User: The target is a dinitrogenase iron-molybdenum cofactor biosynthesis protein from Candidatus Syntrophonatronum acetioxidans: MTCNHKLLKNQEVKKLALVAVTSAGSQRDSNFEVRFGRSPYFILFKEGSDKLEGVPNPGVEAEGGAGVKAVQFLMDQGVKKIITGKVGPHAKSALQEGDIEVYEGTGDKVEEVIGKYNQGRLQRLF

The starting nanobody is: QVQLVESGGGLVQVGGSLRLSCVVSGSISDIFSMGWYRQAPGKRREMVADIFFDDDPMYAGSVKGRFTISRDNAKKTSYLQMNNVKPEDTGVYYCRLLAGGAYWGQGTQVTVSS

Predicted complex (target, then binder):
Amino acid sequence: MTCNHKLLKNQEVKKLALVAVTSAGSQRDSNFEVRFGRSPYFILFKEGSDKLEGVPNPGVEAEGGAGVKAVQFLMDQGVKKIITGKVGPHAKSALQEGDIEVYEGTGDKVEEVIGKYNQGRLQRLF
Amino acid sequence: QVQLVESGGGLVQVGGSLRLSCVVSGSISDIFSMGWYRQAPGKRREMVADIFFDDDPMYAGSVKGRFTISRDNAKKTSYLQMNNVKPEDTGVYYCRLLAGGAYWGQGTQVTVSS
Repeated sequence: MTCNHKLLKNQEVKKLALVAVTSAGSQRDSNFEVRFGRSPYFILFKEGSDKLEGVPNPGVEAEGGAGVKAVQFLMDQGVKKIITGKVGPHAKSALQEGDIEVYEGTGDKVEEVIGKYNQGRLQRLF
Repeated sequence: QVQLVESGGGLVQVGGSLRLSCVVSGSISDIFSMGWYRQAPGKRREMVADIFFDDDPMYAGSVKGRFTISRDNAKKTSYLQMNNVKPEDTGVYYCRLLAGGAYWGQGTQVTVSS
């Protein structure tokens, strides 16, 4: 009994991923942003943690390739999962090449969207 | 307000070791992560290592097994231990902080010579 608890605990630690949510602002109560490439911010969190970090999206300032630049930025941060709405075709290709899971965000505020994700209530887009 | 000061850069021979430090000063939010990036001449700045609030590190494939990132919360300092350095490790190394925003240091030069 006690040995099984230790083994399960170790396995659960290995499954945590860094997730990004497209956001209009840098705070947990910011509005969820449906457009990926030109989202002003990303809100980052690790699965199993309630700690959030808002970062500016460098893709917003791009003259071209905003979505691809945003994907490269997130990959550089080690992001493996994204919660967003509309993803352009070039960004989609880059996300698929990076094996990044994309989920459809539903809700008004980022914290609401994250809550749904944690409950398994968001659908995977690709 | 918030300042990141790198130190420990310099000349190091192939196969040698070097330790970089980054000290954060100023009023900051809770630290989400502290990282090290590098830029070689003519190349894009790339992630080298990042360490998160739960002390979980992440490494670029090219440095995994050779470099170690760590931090000291009391000193608001991150460290990059560079072992078995190679010529391709040459570049300017930048400290990056995520804590209520993204902050960057001015960079420190690392030059690997034979």

Where do they meet?

Expert: Numbering each chain sequentially, the site spans the target's strand residues Leu18, Leu44, Lys46, Glu53 and Val55, a loop bearing Ser49 and Lys51, and a helix end at Gln77. All structures and binding outcomes here are computed, with nothing measured.

User: The nanobody's Leu98, in CDR3, rests against target Glu53 and Val55. What does Leu98Glu do?

Expert: It ranks worse, with no reliable pose. Glutamate probably suits neither the nonpolar valine nor the like-charged Glu53. The starting design remains the parent.

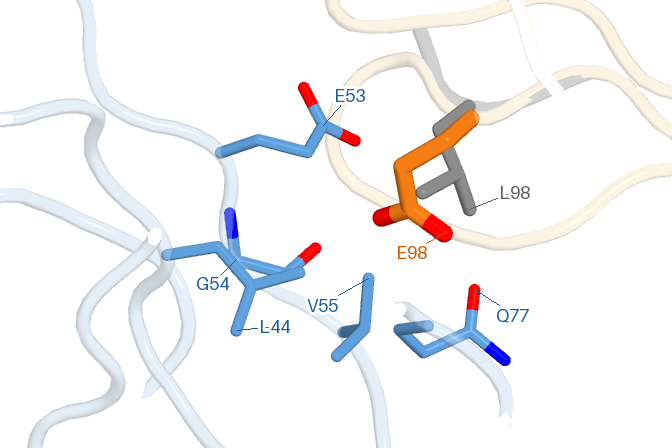
Leu98Glu overlaid on the parent's pose near target Glu53 and Val55, with old side chains gray, new ones orange and target residues blue. The close-ups each come from a single predicted structure, whose polar contacts are dashed; a bond that most other predictions lack is treated as absent in the text.

User: And Asp30Ser with Gly100Asp? In CDR1, Asp30 forms a salt bridge with target Lys51, while Gly100's backbone hydrogen-bonds to target Glu53.

Expert: The pair underperforms in silico, and its placement is uncertain. Losing the bridge or bringing an acid beside Glu53 could each be responsible.

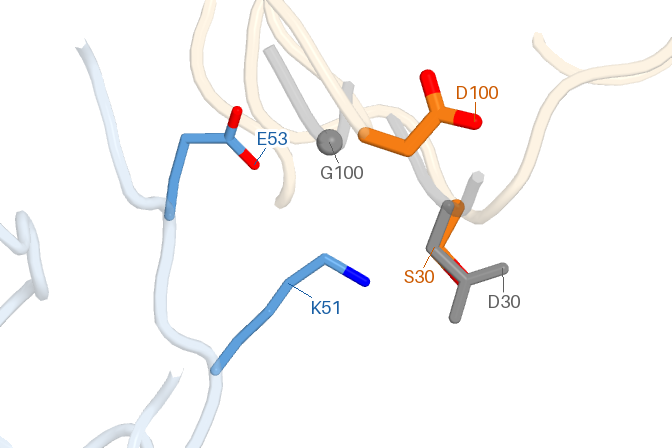
Asp30Ser and Gly100Asp overlaid on the parent's pose, with target Lys51 and Glu53.

User: CDR2's Asp56 pairs with target Lys46, and Gly101's backbone bonds to target Glu53. What about Asp56Trp plus Gly101Arg?

Expert: Predicted affinity rises, making this the parent. Trp56 lies against target Leu16 and Lys46, while Arg101 grazes Glu53, Val55 and Pro56. The pose shifts, bringing framework Tyr37 against target Asp76 and letting framework Arg45 form a salt bridge with it, though some earlier contacts go. The added framework contact may help, but neither mutation can be credited alone.

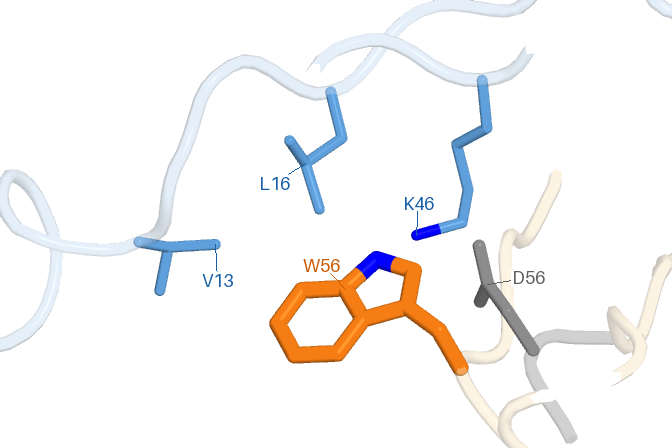
Asp56Trp with target Val13, Leu16 and Lys46.

User: Next are Phe53Trp and Asp54Gln, in CDR2. Phe53 touches target Lys51, and Asp54 bridges to target Lys46.

Expert: This design ranks far worse and has no dependable pose. Glutamine gives up the charge pairing, and tryptophan may be too bulky, but their effects cannot be separated.

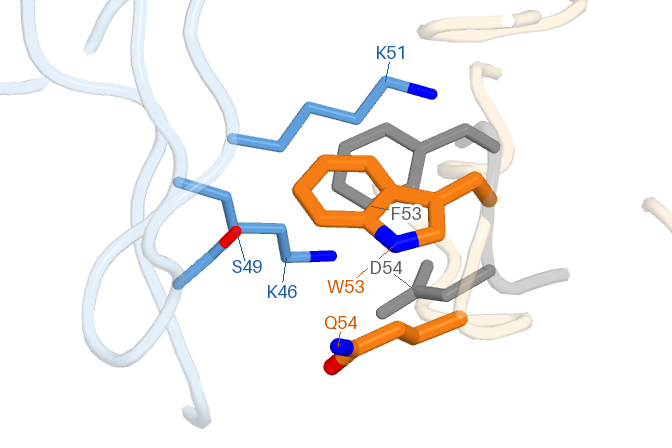
Phe53Trp and Asp54Gln with target Lys46, Ser49 and Lys51.

User: Phe32 in CDR1 sits against target Leu18, Lys51 and Glu53. How does Phe32Met fare?

Expert: It is a much poorer predicted binder, with no clear docking. Methionine is also nonpolar, so the ring's flat, rigid shape probably matters.

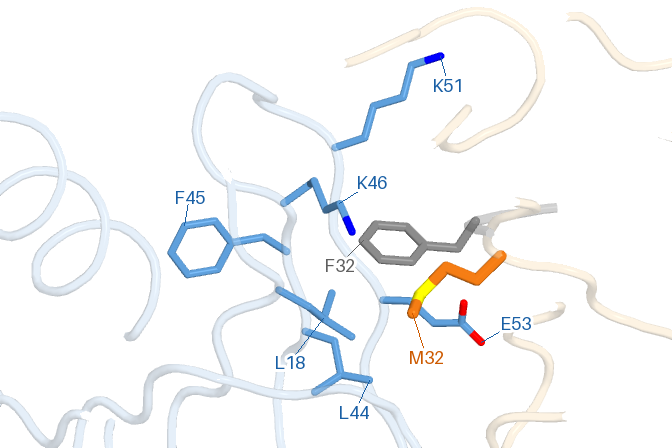
Phe32Met with target Leu18, Leu44, Lys51 and Glu53.

User: Asp30 now lacks a steady contact, and Arg101 only brushes target Glu53, Val55 and Pro56. What follows from Asp30Gly with Arg101Glu?

Expert: Predicted affinity falls sharply, and the pose becomes unreliable. Glu101 may repel target Glu53, or glycine may loosen CDR1.

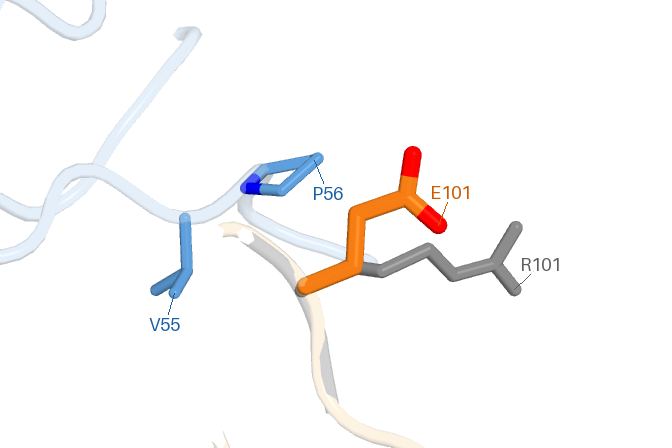
Arg101Glu overlaid on the parent's pose, with target Val55 and Pro56.

User: Arg96 in CDR3 hydrogen-bonds to target Gln77. What about Arg96Tyr?

Expert: It is far inferior by the score, without a trustworthy pose. A stiff ring probably cannot reproduce arginine's long, flexible reach to the glutamine.

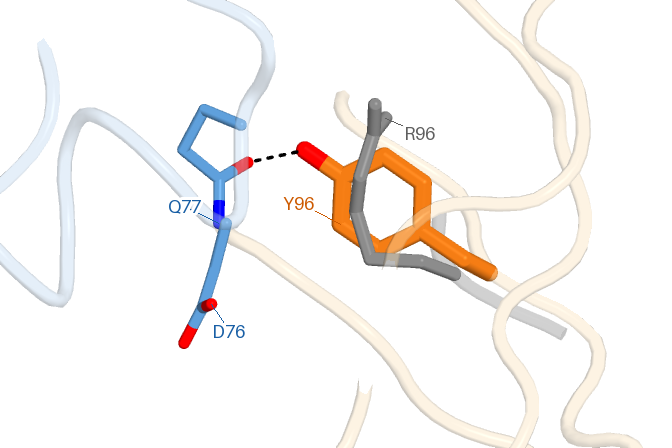
Arg96Tyr with target Asp76 and Gln77.

User: And Trp56Asp with Ala102Leu? Trp56 contacts target Leu16 and Lys46, while CDR3's Ala102 skims target Phe73 and Gln77.

Expert: Together they rank much worse, leaving the placement unresolved. Leucine might crowd the target's helix, though the loss of tryptophan's packing could also count.

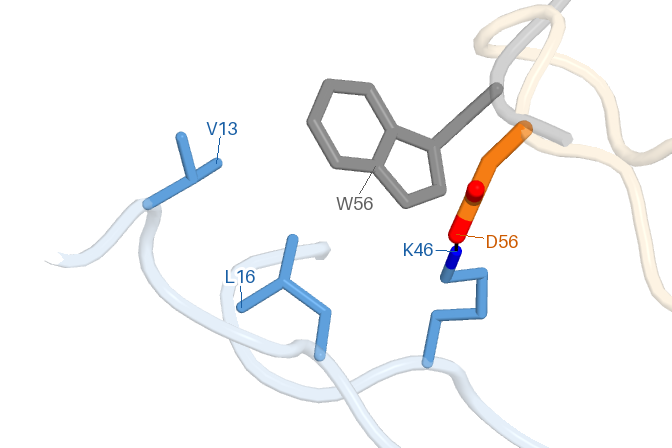
Trp56Asp with target Val13, Leu16 and Lys46.

User: What does Phe53Tyr do, where the ring leans on target Lys51?

Expert: It outperforms the parent in silico and replaces it. Tyr53 packs against both target Lys46 and Lys51 and hydrogen-bonds to Ser49, while the nanobody's Arg96 gains packing with target Gln77. Tyrosine likely suits this spot because its ring lies along the lysines' carbon chains and its hydroxyl finds a polar partner.

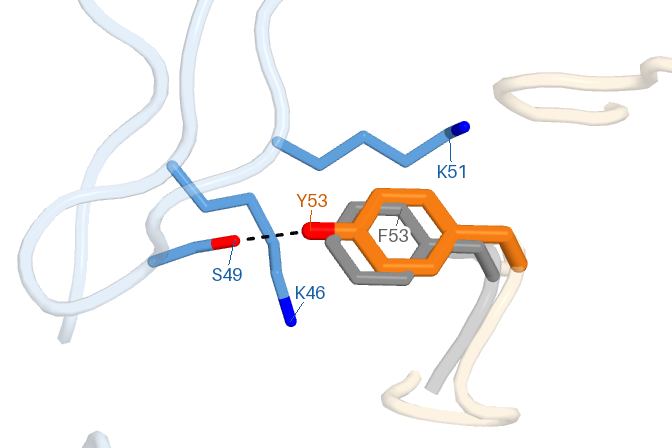
Phe53Tyr with target Lys46, Ser49 and Lys51.

User: Asp54 still bridges to target Lys46. How about Asp54Trp?

Expert: Predicted affinity drops steeply, and no convincing pose emerges. Both replacements so far remove the negative charge, suggesting that the salt bridge matters.

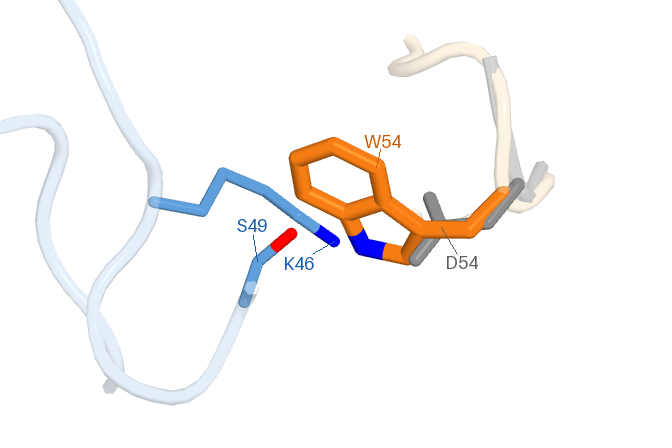
Asp54Trp overlaid on the parent's pose, with target Lys46 and Ser49.

User: Trp56 now rests just on target Leu16. What happens with Trp56Asp alone?

Expert: This is a better predicted binder and becomes the parent. Asp56 packs against target Lys46 and restores their salt bridge, apparently worth more here than the leucine contact. That casts suspicion on Ala102Leu in the earlier pair, although that design also lacked Tyr53.

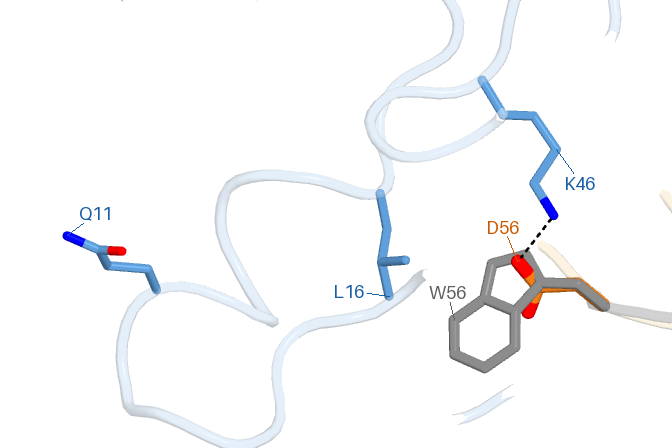
Trp56Asp with target Gln11, Leu16 and Lys46.

User: Consider Tyr53Asn with Leu98Gly. Tyr53 engages target Lys46, Ser49 and Lys51, and Leu98 touches target Val55 and Gln77.

Expert: The design underperforms badly in silico, with an uncertain pose. Both mutations strip away packing surface, so either could explain it.

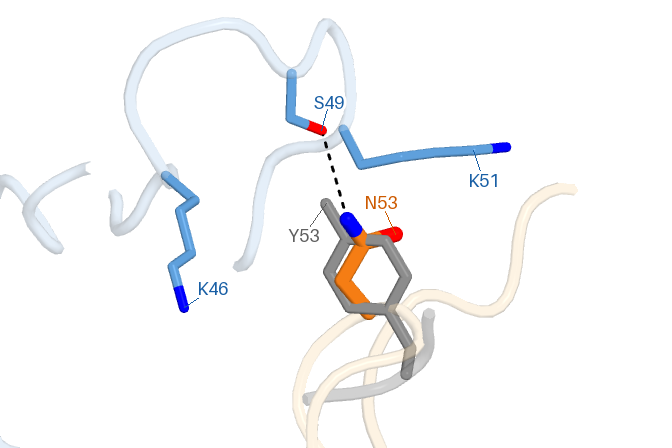
Tyr53Asn with target Lys46, Ser49 and Lys51.

User: What about Asp30Asn, at a position with no lasting target contact?

Expert: It ranks about the same, so the parent stays. Asn30 finds no steady partner either, and the charge here seems dispensable in this pose.

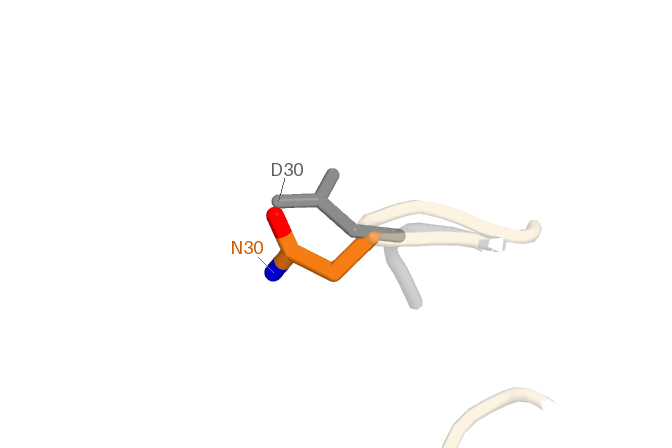
Asp30Asn, with no target residue close enough to draw.

User: And Asp30Asn together with Pro57Lys? CDR2's Pro57 also has no consistent contact.

Expert: That is superior by the score, and both mutations carry forward. Asn30 stays free, and Lys57 just grazes target Leu16. Nanobody Met58 now packs against Leu16 and Tyr37 against target Gln77, which Leu98 lets go. Since Asp30Asn alone is neutral, Pro57Lys probably drives the gain, perhaps by letting the backbone settle differently.

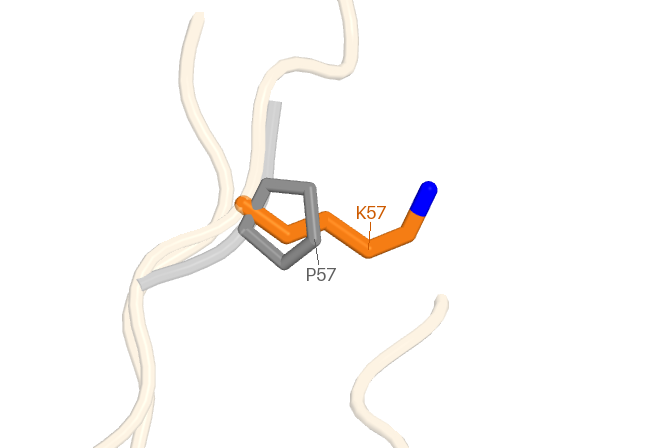
Pro57Lys, with no target residue near enough to show.

User: Leu98 retains its contact with target Val55. What does Leu98His do?

Expert: It ranks far worse and cannot be placed reliably. Like glutamate, histidine puts a polar group against the valine, where a nonpolar side chain seems preferred.

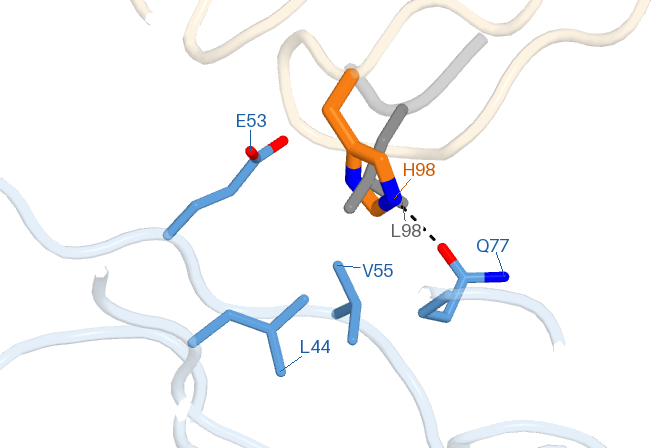
Leu98His with target Leu44, Glu53, Val55 and Gln77.

User: Asp56 packs against target Lys46 and pairs with its charge. How does Asp56Trp fare in this parent?

Expert: Predicted affinity falls a long way. Trp56 touches target Leu16, Ala17 and Lys46, but the salt bridge is gone and nanobody Met58 loses Leu16. Both isolated comparisons favor aspartate, so the earlier gain with tryptophan may have come from Gly101Arg or depended on that parent.

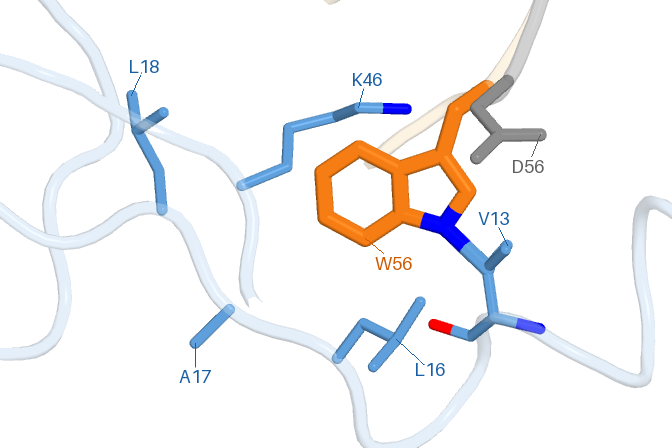
Asp56Trp with target Leu16, Ala17, Leu18 and Lys46.

User: And Asp54Gly with Leu98Arg, replacing the residues that bridge to target Lys46 and touch target Val55?

Expert: It is a far poorer predicted binder, lacking a credible pose. Removing the acid and putting a charge beside the valine could both contribute, consistent with the single mutations at these positions.

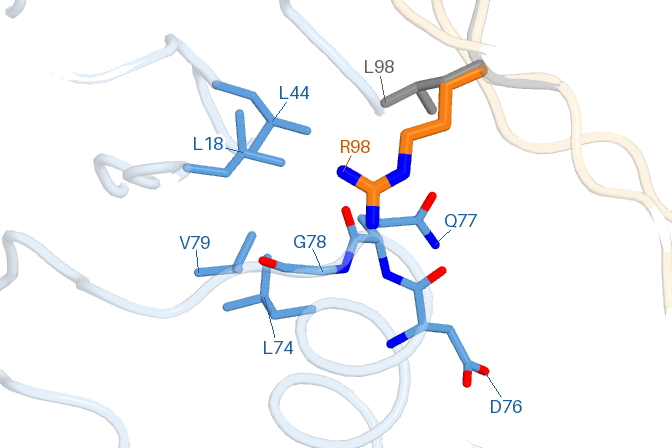
Leu98Arg overlaid on the parent's pose, with target Leu44, Asp76 and Gln77.

User: Which design is best overall?

Expert: The one carrying Asp30Asn, Phe53Tyr, Pro57Lys and Gly101Arg. It ranks far better than the start, and its predicted interface is confident.

Its sequence is: QVQLVESGGGLVQVGGSLRLSCVVSGSISNIFSMGWYRQAPGKRREMVADIFYDDDKMYAGSVKGRFTISRDNAKKTSYLQMNNVKPEDTGVYYCRLLAGRAYWGQGTQVTVSS

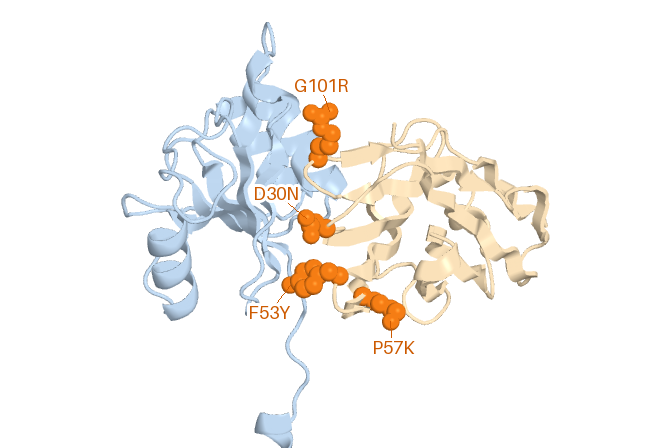
The whole final complex, with the target pale blue, the nanobody pale orange and side chains that differ from the start as orange spheres.

User: What does this target want from a binder?

Expert: The predictions favor acids at nanobody positions 54 and 56 around target Lys46, and tyrosine at 53 to meet Lys46, Lys51 and Ser49. They favor phenylalanine at 32 against target Leu18, nonpolar leucine at 98 against Val55, and arginine at 96 reaching Gln77. In the model, the nanobody's Tyr37, Arg45 and Trp104 also hold target Asp76, and its Met58 covers Leu16, though none of these is varied. Lysine seems preferable to proline at 57, while 30 tolerates asparagine.

The predictions argue against trading either acid for tryptophan, losing the ring at 32, or putting polar groups at 98. Less certainly, since the evidence comes from paired mutations, they disfavor acids at 100 and 101, near target Glu53, and extra bulk at 102.